Interviewer: What surface of the target does the binder cover?

Designer: A patch of helices and loops, with both charged and hydrophobic side chains, on YdgT, a transcription modulator from Pantoea. All structures and binding outcomes here are computed, not measured.

Interviewer: The target, possibly a single domain, reads: MTALDYLMKFRKVNNPESLEKLYDHLHYSLDDNKELINMYRAADHRRAELASGGKLYDLGRVPKTVWHYVL

The starting antibody Fv, numbered sequentially along each chain, reads: VH: EVQLVESGGGLVRPGRSLRLSCTVSGFTFSKAFMSWVRQAPGKGLEWISFIANKAYGYTKEYAASVKGRFTISRDDSKNIAYLQMNSLKTEDTAVYYCTRGKPTESDYDWTLVLGVWGQGTTVTVSS VL: DIQMTQSPSSLSASVGDRVTITCRTSQDILYFLAWYQQKPGKAPKLLIFDANELETGVPSRFSGSGSGTVFTLTISSLQPEDFAAYYCQQSFDFPITFGQGTRLEIK

A model of the two together, with the target as the first chain:
Amino acid sequence: MTALDYLMKFRKVNNPESLEKLYDHLHYSLDDNKELINMYRAADHRRAELASGGKLYDLGRVPKTVWHYVL
Amino acid sequence: EVQLVESGGGLVRPGRSLRLSCTVSGFTFSKAFMSWVRQAPGKGLEWISFIANKAYGYTKEYAASVKGRFTISRDDSKNIAYLQMNSLKTEDTAVYYCTRGKPTESDYDWTLVLGVWGQGTTVTVSS
Amino acid sequence: DIQMTQSPSSLSASVGDRVTITCRTSQDILYFLAWYQQKPGKAPKLLIFDANELETGVPSRFSGSGSGTVFTLTISSLQPEDFAAYYCQQSFDFPITFGQGTRLEIK
Repeated sequence: MTALDYLMKFRKVNNPESLEKLYDHLHYSLDDNKELINMYRAADHRRAELASGGKLYDLGRVPKTVWHYVL
Repeated sequence: EVQLVESGGGLVRPGRSLRLSCTVSGFTFSKAFMSWVRQAPGKGLEWISFIANKAYGYTKEYAASVKGRFTISRDDSKNIAYLQMNSLKTEDTAVYYCTRGKPTESDYDWTLVLGVWGQGTTVTVSS
Repeated sequence: DIQMTQSPSSLSASVGDRVTITCRTSQDILYFLAWYQQKPGKAPKLLIFDANELETGVPSRFSGSGSGTVFTLTISSLQPEDFAAYYCQQSFDFPITFGQGTRLEIK
């Protein structure tokens, strides 16, 4: 699955708690490095979307100012 | 000033091993993603290896052409990335570049863009 | 793997010319496309990332465009220092892949 595929999966949940549960499940169930990296990329992107009130951004297009409120 | 300096290149016979080092300065190495890219004489660029940072478990990836023979690693306390090259073949002859992904210190910009490049070290594999 | 095909493979041009190099990808990579310049005996240098974003310190005569499967690098008024090889790179997925390169020569 690509980072975009994982982002679409994470967009099915709409709050940080549900996001981290789905992230934890994927983190422990995936064993392929390519899949893990793509999942990590999508998870960080979705964390930023939720931190900005649920606003959706194209993958890799989250504004730098939004990242100040994440992690 | 950001610097990446490769070392460890040389002339070796097929079947032998080399370890390349990439010594870095001028940025927070422990947060950076690192890659190795090679260029055979008169040829184009070939990405060969990637390593993430500690936050992402130092997760590694390799090109099919080197998987099983080359190992990427890093020592964050020394600001050094490594490429262990085993079972070298004549087709491994190239200039080897160490590269850093675009910085994420103030941004979580997960990208596979290769923002900073060293000057390269030459590996020649010949009988 | 995502295949990257540049055209032309080589190109001759004069100082002051407008030059366009095209990169085509074997699948949709959205805007995850970078351009590099490499002079003989030197390391590649990042010019453009995310299809159209100019890297810090790169002259404004360089620009990128495109999305999906077709991307272009344009030099609006060629300077003597621009004679080099140019590579596109997809930053979408592993394995990371490059185009075969375009050699830009002085006419």

Each trial is compared with the parent, the best design so far. The start has no reliable pose, so we can't assign contacts to heavy F50 in CDR-H2. Before I put heavy F50Y on the order sheet, is it predicted to hurt binding?

Designer: Yes, predicted binding suffers. The added hydroxyl leaves the pose unresolved, so no contacts explain why. The parent stays.

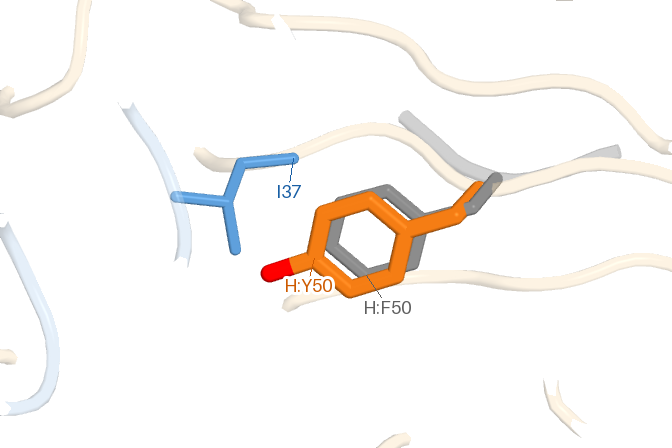
Heavy F50Y near target I37, with the old side chain gray, the new one orange and target residues blue. In every panel, a dashed line is a polar contact in that particular model; the description keeps to bonds found in a majority of the models.

Interviewer: Light F94, in CDR-L3, also has no assignable contacts. Does light F94S strengthen modelled binding?

Designer: No, it stays about the same. The pose remains uncertain, so trading the ring for a small polar group teaches little. F94 stays.

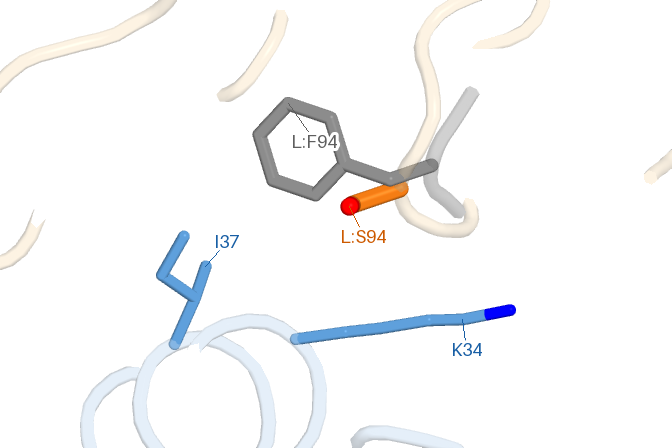
Light F94S near target K34 and I37.

Interviewer: Light D50 sits in CDR-L2, its partners likewise unknown. Is the charge reversal light D50R a predicted gain in affinity?

Designer: Yes, a large one, and this becomes the parent. A credible pose appears, with R50 hydrogen bonding to the backbone of target G60. Arginine's reach and hydrogen-bond donors probably suit that loop, even with the positive target R61 nearby.

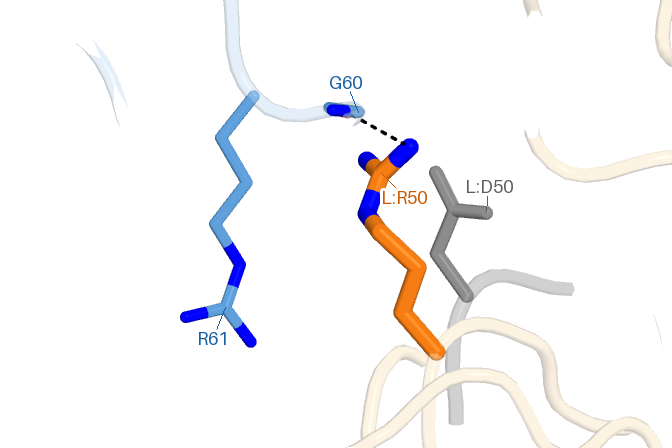
Light D50R with target G60 and R61.

Interviewer: Light F92, in CDR-L3, rests against target T2. Does light F92L improve the modelled fit?

Designer: No, predicted binding worsens, so F92 stays. Leucine makes a backbone hydrogen bond to target R41 but loses T2, which the larger ring may be better shaped to reach.

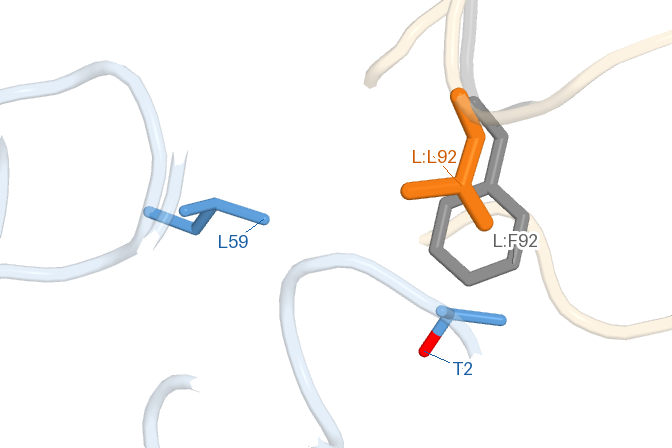
Light F92L near target T2 and L59.

Interviewer: Heavy D107, in CDR-H3, has no consistent partner. Does heavy D107Y weaken or strengthen predicted binding?

Designer: It weakens it, and we keep the parent. The tyrosine lies against target D44 and L71, but heavy W110 loses its backbone hydrogen bond to target R41. The new bulk may shift the loop.

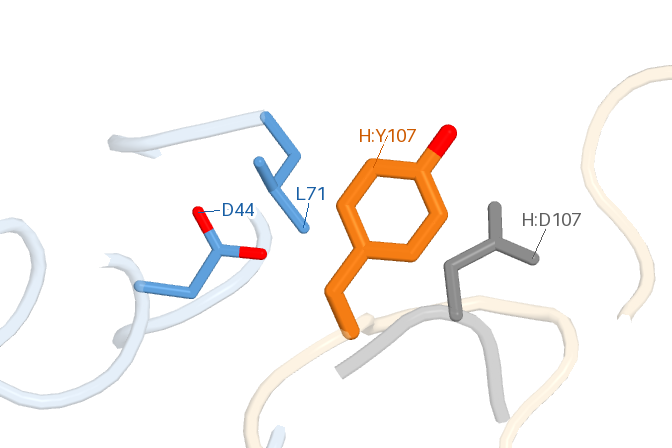
Heavy D107Y with target D44 and L71.

Interviewer: Heavy W110, also in CDR-H3, leans on target R41 besides making that backbone bond. Tell me whether heavy W110Y gains or loses predicted affinity.

Designer: It loses, so W110 stays. Tyrosine leaves R41 for target G60, while heavy S106 meets target K64. Tryptophan's broader ring probably lies better against the arginine.

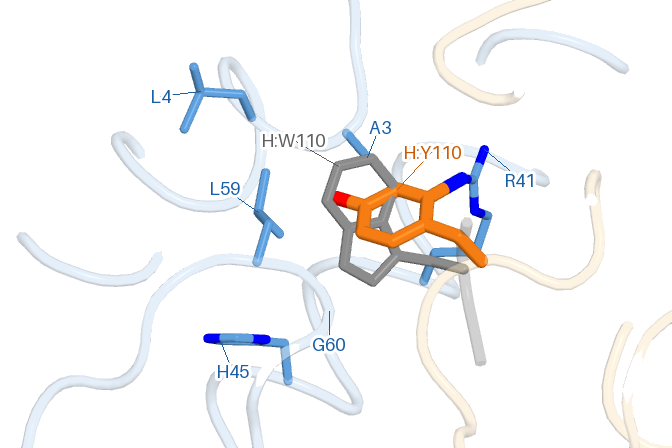
Heavy W110Y near target R41, H45, L59 and G60.

Interviewer: Heavy Y56, in CDR-H2, contacts target Y40 and D44 and hydrogen bonds to D44. Heavy E105, in CDR-H3, touches target K64. Before I order heavy Y56F/E105Q, should I expect it to hurt binding?

Designer: Yes, predicted binding suffers badly, and the pair is dropped. No reliable pose remains. Removing the hydroxyl that bonds to D44 could matter, as could removing the charge beside K64, but this trial can't separate them.

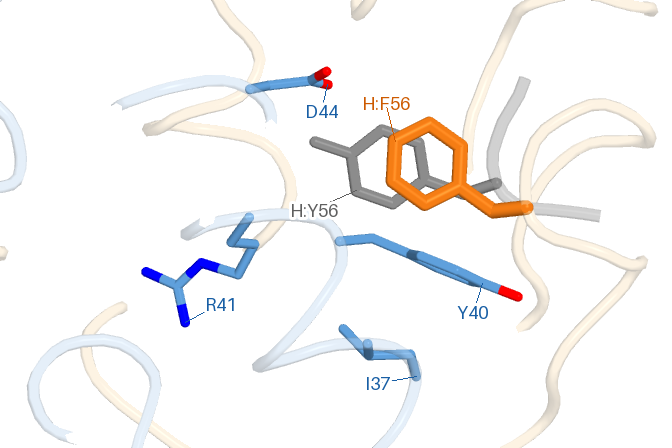
Heavy Y56F near target I37, Y40, R41 and D44.

Interviewer: Heavy Y108, in CDR-H3, rests on target W67 and L71, and heavy W110 on target R41. Does heavy Y108F/W110Y strengthen modelled binding?

Designer: No, it gets weaker, and the parent stands. F108 keeps W67 but trades L71 for target D44, and heavy D107 reaches W67. Y110 retains the backbone bond to R41 without the packing. W110Y alone is also unfavorable, so Y108F needn't be responsible.

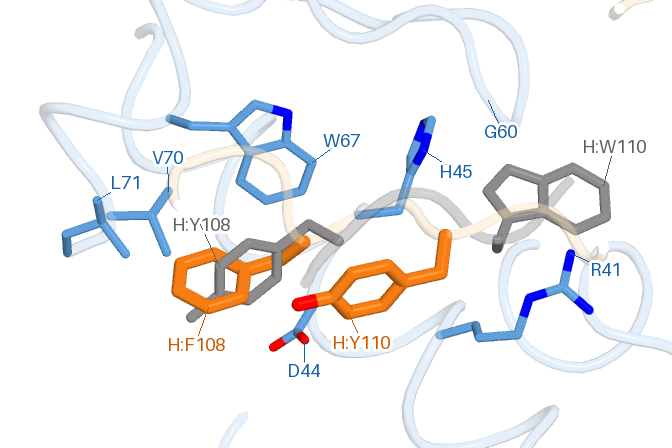
Heavy Y108F/W110Y near target R41, D44, W67 and L71.

Interviewer: Heavy G57, in CDR-H2, has no regular contact. Light Y31, in CDR-L1, lies against target R61 and hydrogen bonds to the backbone of target L59. Is heavy G57N/light Y31A a predicted gain in affinity?

Designer: Yes, a large gain, and both swaps enter the parent. N57 hydrogen bonds to target H27, while A31 only grazes R61. Light L30 now meets L59, and light R50 gains a backbone bond to R61. Heavy E61, in the framework, settles against target I37, away from the like charge of target D32. Alanine may let the loops nestle closer while asparagine adds a polar contact, but neither can be credited alone.

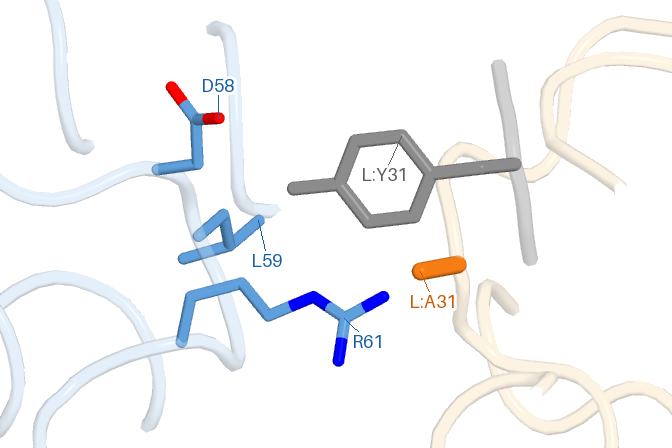
Light Y31A near target D58, L59 and R61.

Interviewer: Heavy W110 now touches target I37, Y40, R41 and D44, with a backbone bond to R41 and a hydrogen bond to D44. Light D93, in CDR-L3, forms a salt bridge with target K34 and a hydrogen bond with target N38. Does heavy W110R/light D93Y improve the modelled fit?

Designer: No, predicted binding is far worse, so neither is kept. R110 only brushes target K64, and Y93 lies against target T2. Heavy Y108 reaches R41, but heavy E61 and light F94 lose their bonds to K34, and E61 leaves I37 and nears D32. Removing both a broad ring and a charge pair probably unseats the binder.

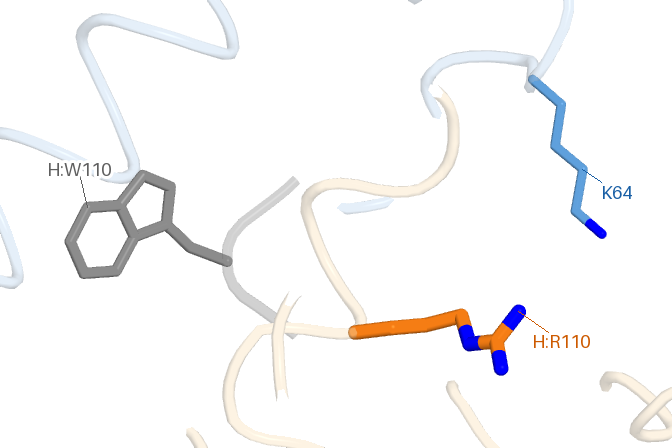
Heavy W110R with target K64, the old binder laid onto the new pose.

Interviewer: Heavy Y56 still contacts target Y40 and bonds to target D44. Does heavy Y56P weaken or strengthen predicted binding?

Designer: It weakens it greatly, and Y56 stays. The pose becomes uncertain. Proline offers neither the aromatic ring nor the hydroxyl, and it may also distort the loop.

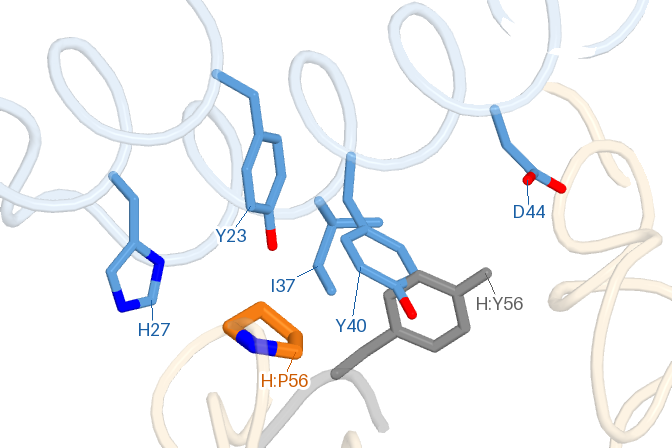
Heavy Y56P near target H27, I37, Y40 and D44.

Interviewer: Take heavy Y56 again, on target Y40 and D44, with light N52 in CDR-L2, which skims target R61. Does heavy Y56L/light N52D gain or lose predicted affinity?

Designer: It loses a great deal, and the parent stands. Leucine keeps Y40 but not D44. Light D52 forms a salt bridge with R61, and light E53 with target K64. However, heavy W110 loses its backbone bond to target R41, heavy D107 replaces heavy Y108 on target W67, and heavy E61 leaves target I37. Every replacement for Y56 lacks its hydroxyl, a plausible shared problem, though N52D's effect is unresolved.

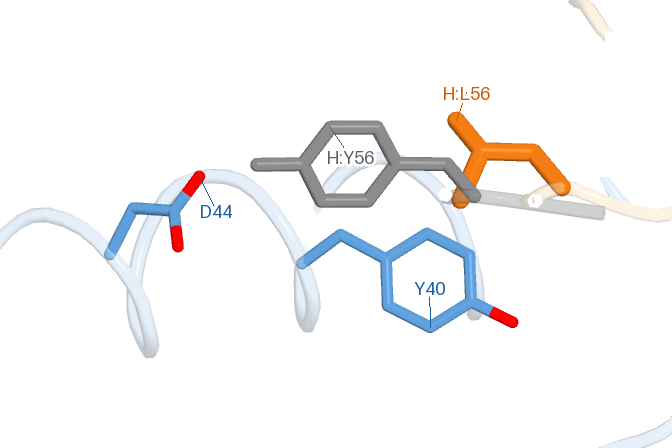
Heavy Y56L with target Y40 and D44.

Interviewer: Heavy D107 still has no steady partner. Before I order heavy D107Y on this parent, is it predicted to hurt?

Designer: Yes, severely, so D107 stays. The tyrosine hardly reaches target W67. Heavy Y108 picks up target K64, but heavy N57 loses target H27, heavy W110 its packing on target D44, and heavy E61 its hold on target I37. Again, bulk here seems to disturb other contacts.

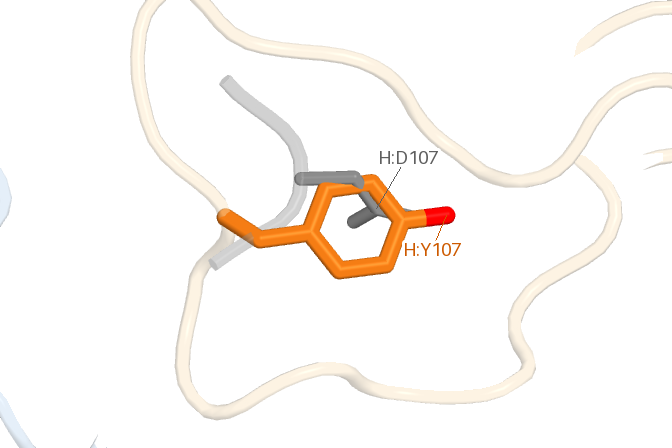
Heavy D107Y, with no target residue close enough to draw.

Interviewer: Heavy W110 lies across target I37, Y40, R41 and D44, and light D93 holds target K34 and N38. Does heavy W110Y/light D93Y strengthen modelled binding?

Designer: No, it gets much weaker, and both are dropped. Y110 finds no lasting contact, and Y93 touches target T2. Heavy Y56 stops packing against D44, and heavy E61 loses K34 and I37. Tyrosine apparently doesn't replace tryptophan's coverage, and it can't form aspartate's salt bridge, though each swap's share is unknown.

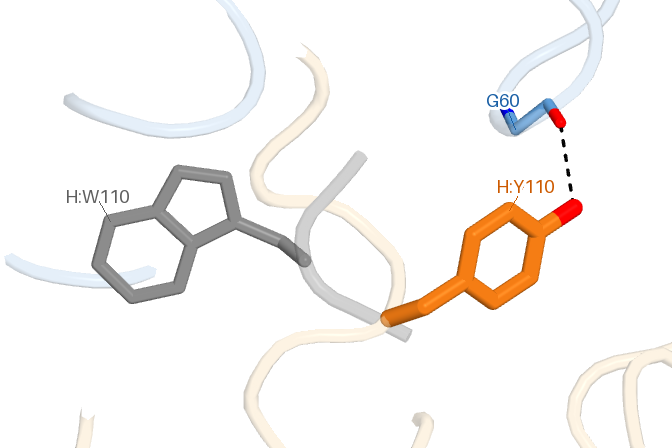
Heavy W110Y near target G60, the old binder laid onto the new pose.

Interviewer: Light F92 touches target T2 and makes a backbone bond to target R41, beside light D93 on target K34 and N38. Is light F92Y/D93Q a predicted gain in affinity?

Designer: No, it reduces predicted affinity, and the parent stays. Y92 keeps the backbone bond but loses T2. The neutral Q93 gives up K34 and N38 and merely grazes R41, while heavy E61 nears target D32. Either the lost packing or the lost charge pair could account for it.

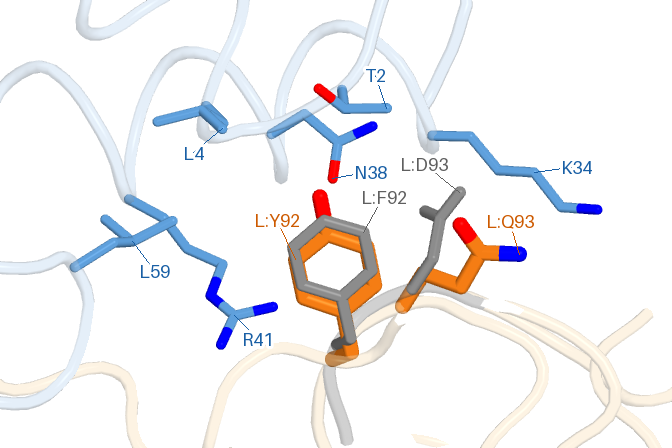
Light F92Y/D93Q near target T2, K34, N38 and R41.

Interviewer: Light S91, in CDR-L3, makes a backbone hydrogen bond to target R41. Does light S91G improve the modelled fit?

Designer: Yes, predicted binding improves, and this becomes the parent. Glycine keeps the same bond, so the contacts don't explain the gain. Extra backbone freedom may help the loop settle.

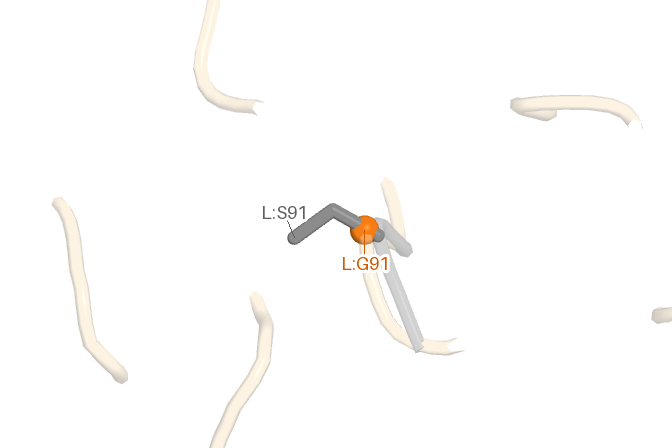
Light S91G, with no target residue close enough to draw.

Interviewer: Which design is best overall?

Designer: The one carrying heavy G57N and light Y31A/D50R/S91G. It has a confident modelled interface and is predicted to bind far better than the start.

Its sequence is: VH: EVQLVESGGGLVRPGRSLRLSCTVSGFTFSKAFMSWVRQAPGKGLEWISFIANKAYNYTKEYAASVKGRFTISRDDSKNIAYLQMNSLKTEDTAVYYCTRGKPTESDYDWTLVLGVWGQGTTVTVSS VL: DIQMTQSPSSLSASVGDRVTITCRTSQDILAFLAWYQQKPGKAPKLLIFRANELETGVPSRFSGSGSGTVFTLTISSLQPEDFAAYYCQQGFDFPITFGQGTRLEIK

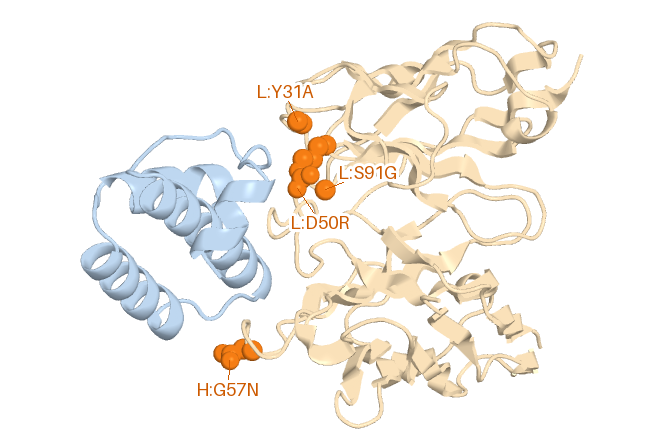
The final complex, with the target pale blue, the binder pale orange and side chains that differ from the start as orange spheres.

Interviewer: So what does this target want from a binder?

Designer: The predictions favor aromatics that also donate hydrogen bonds over the target's helical I37, Y40, R41 and D44. Heavy Y56 and W110 fill that role, both bonding to D44. Target R41 also takes backbone bonds from heavy W110 and light G91 and F92, whose ring covers target T2. Target K34 appears to suit an acid, light D93. Heavy F50, heavy E61 and light F94 gather around I37, and heavy Y108 covers target W67 and L71.

At the target loop from L59 to R61, the predictions favor arginine at light 50, bonding to the backbone, with light L30 and F32 packing alongside. They also favor glycine at light 91 and, as a pair, alanine at light 31 with asparagine at heavy 57, although the final model doesn't retain the bond to target H27.

They argue against replacing heavy Y56, heavy W110 or light F92, against combinations that neutralize light D93, and against tyrosine at heavy 107. Above all, avoid new contacts that come at the cost of those around target I37, R41 and D44.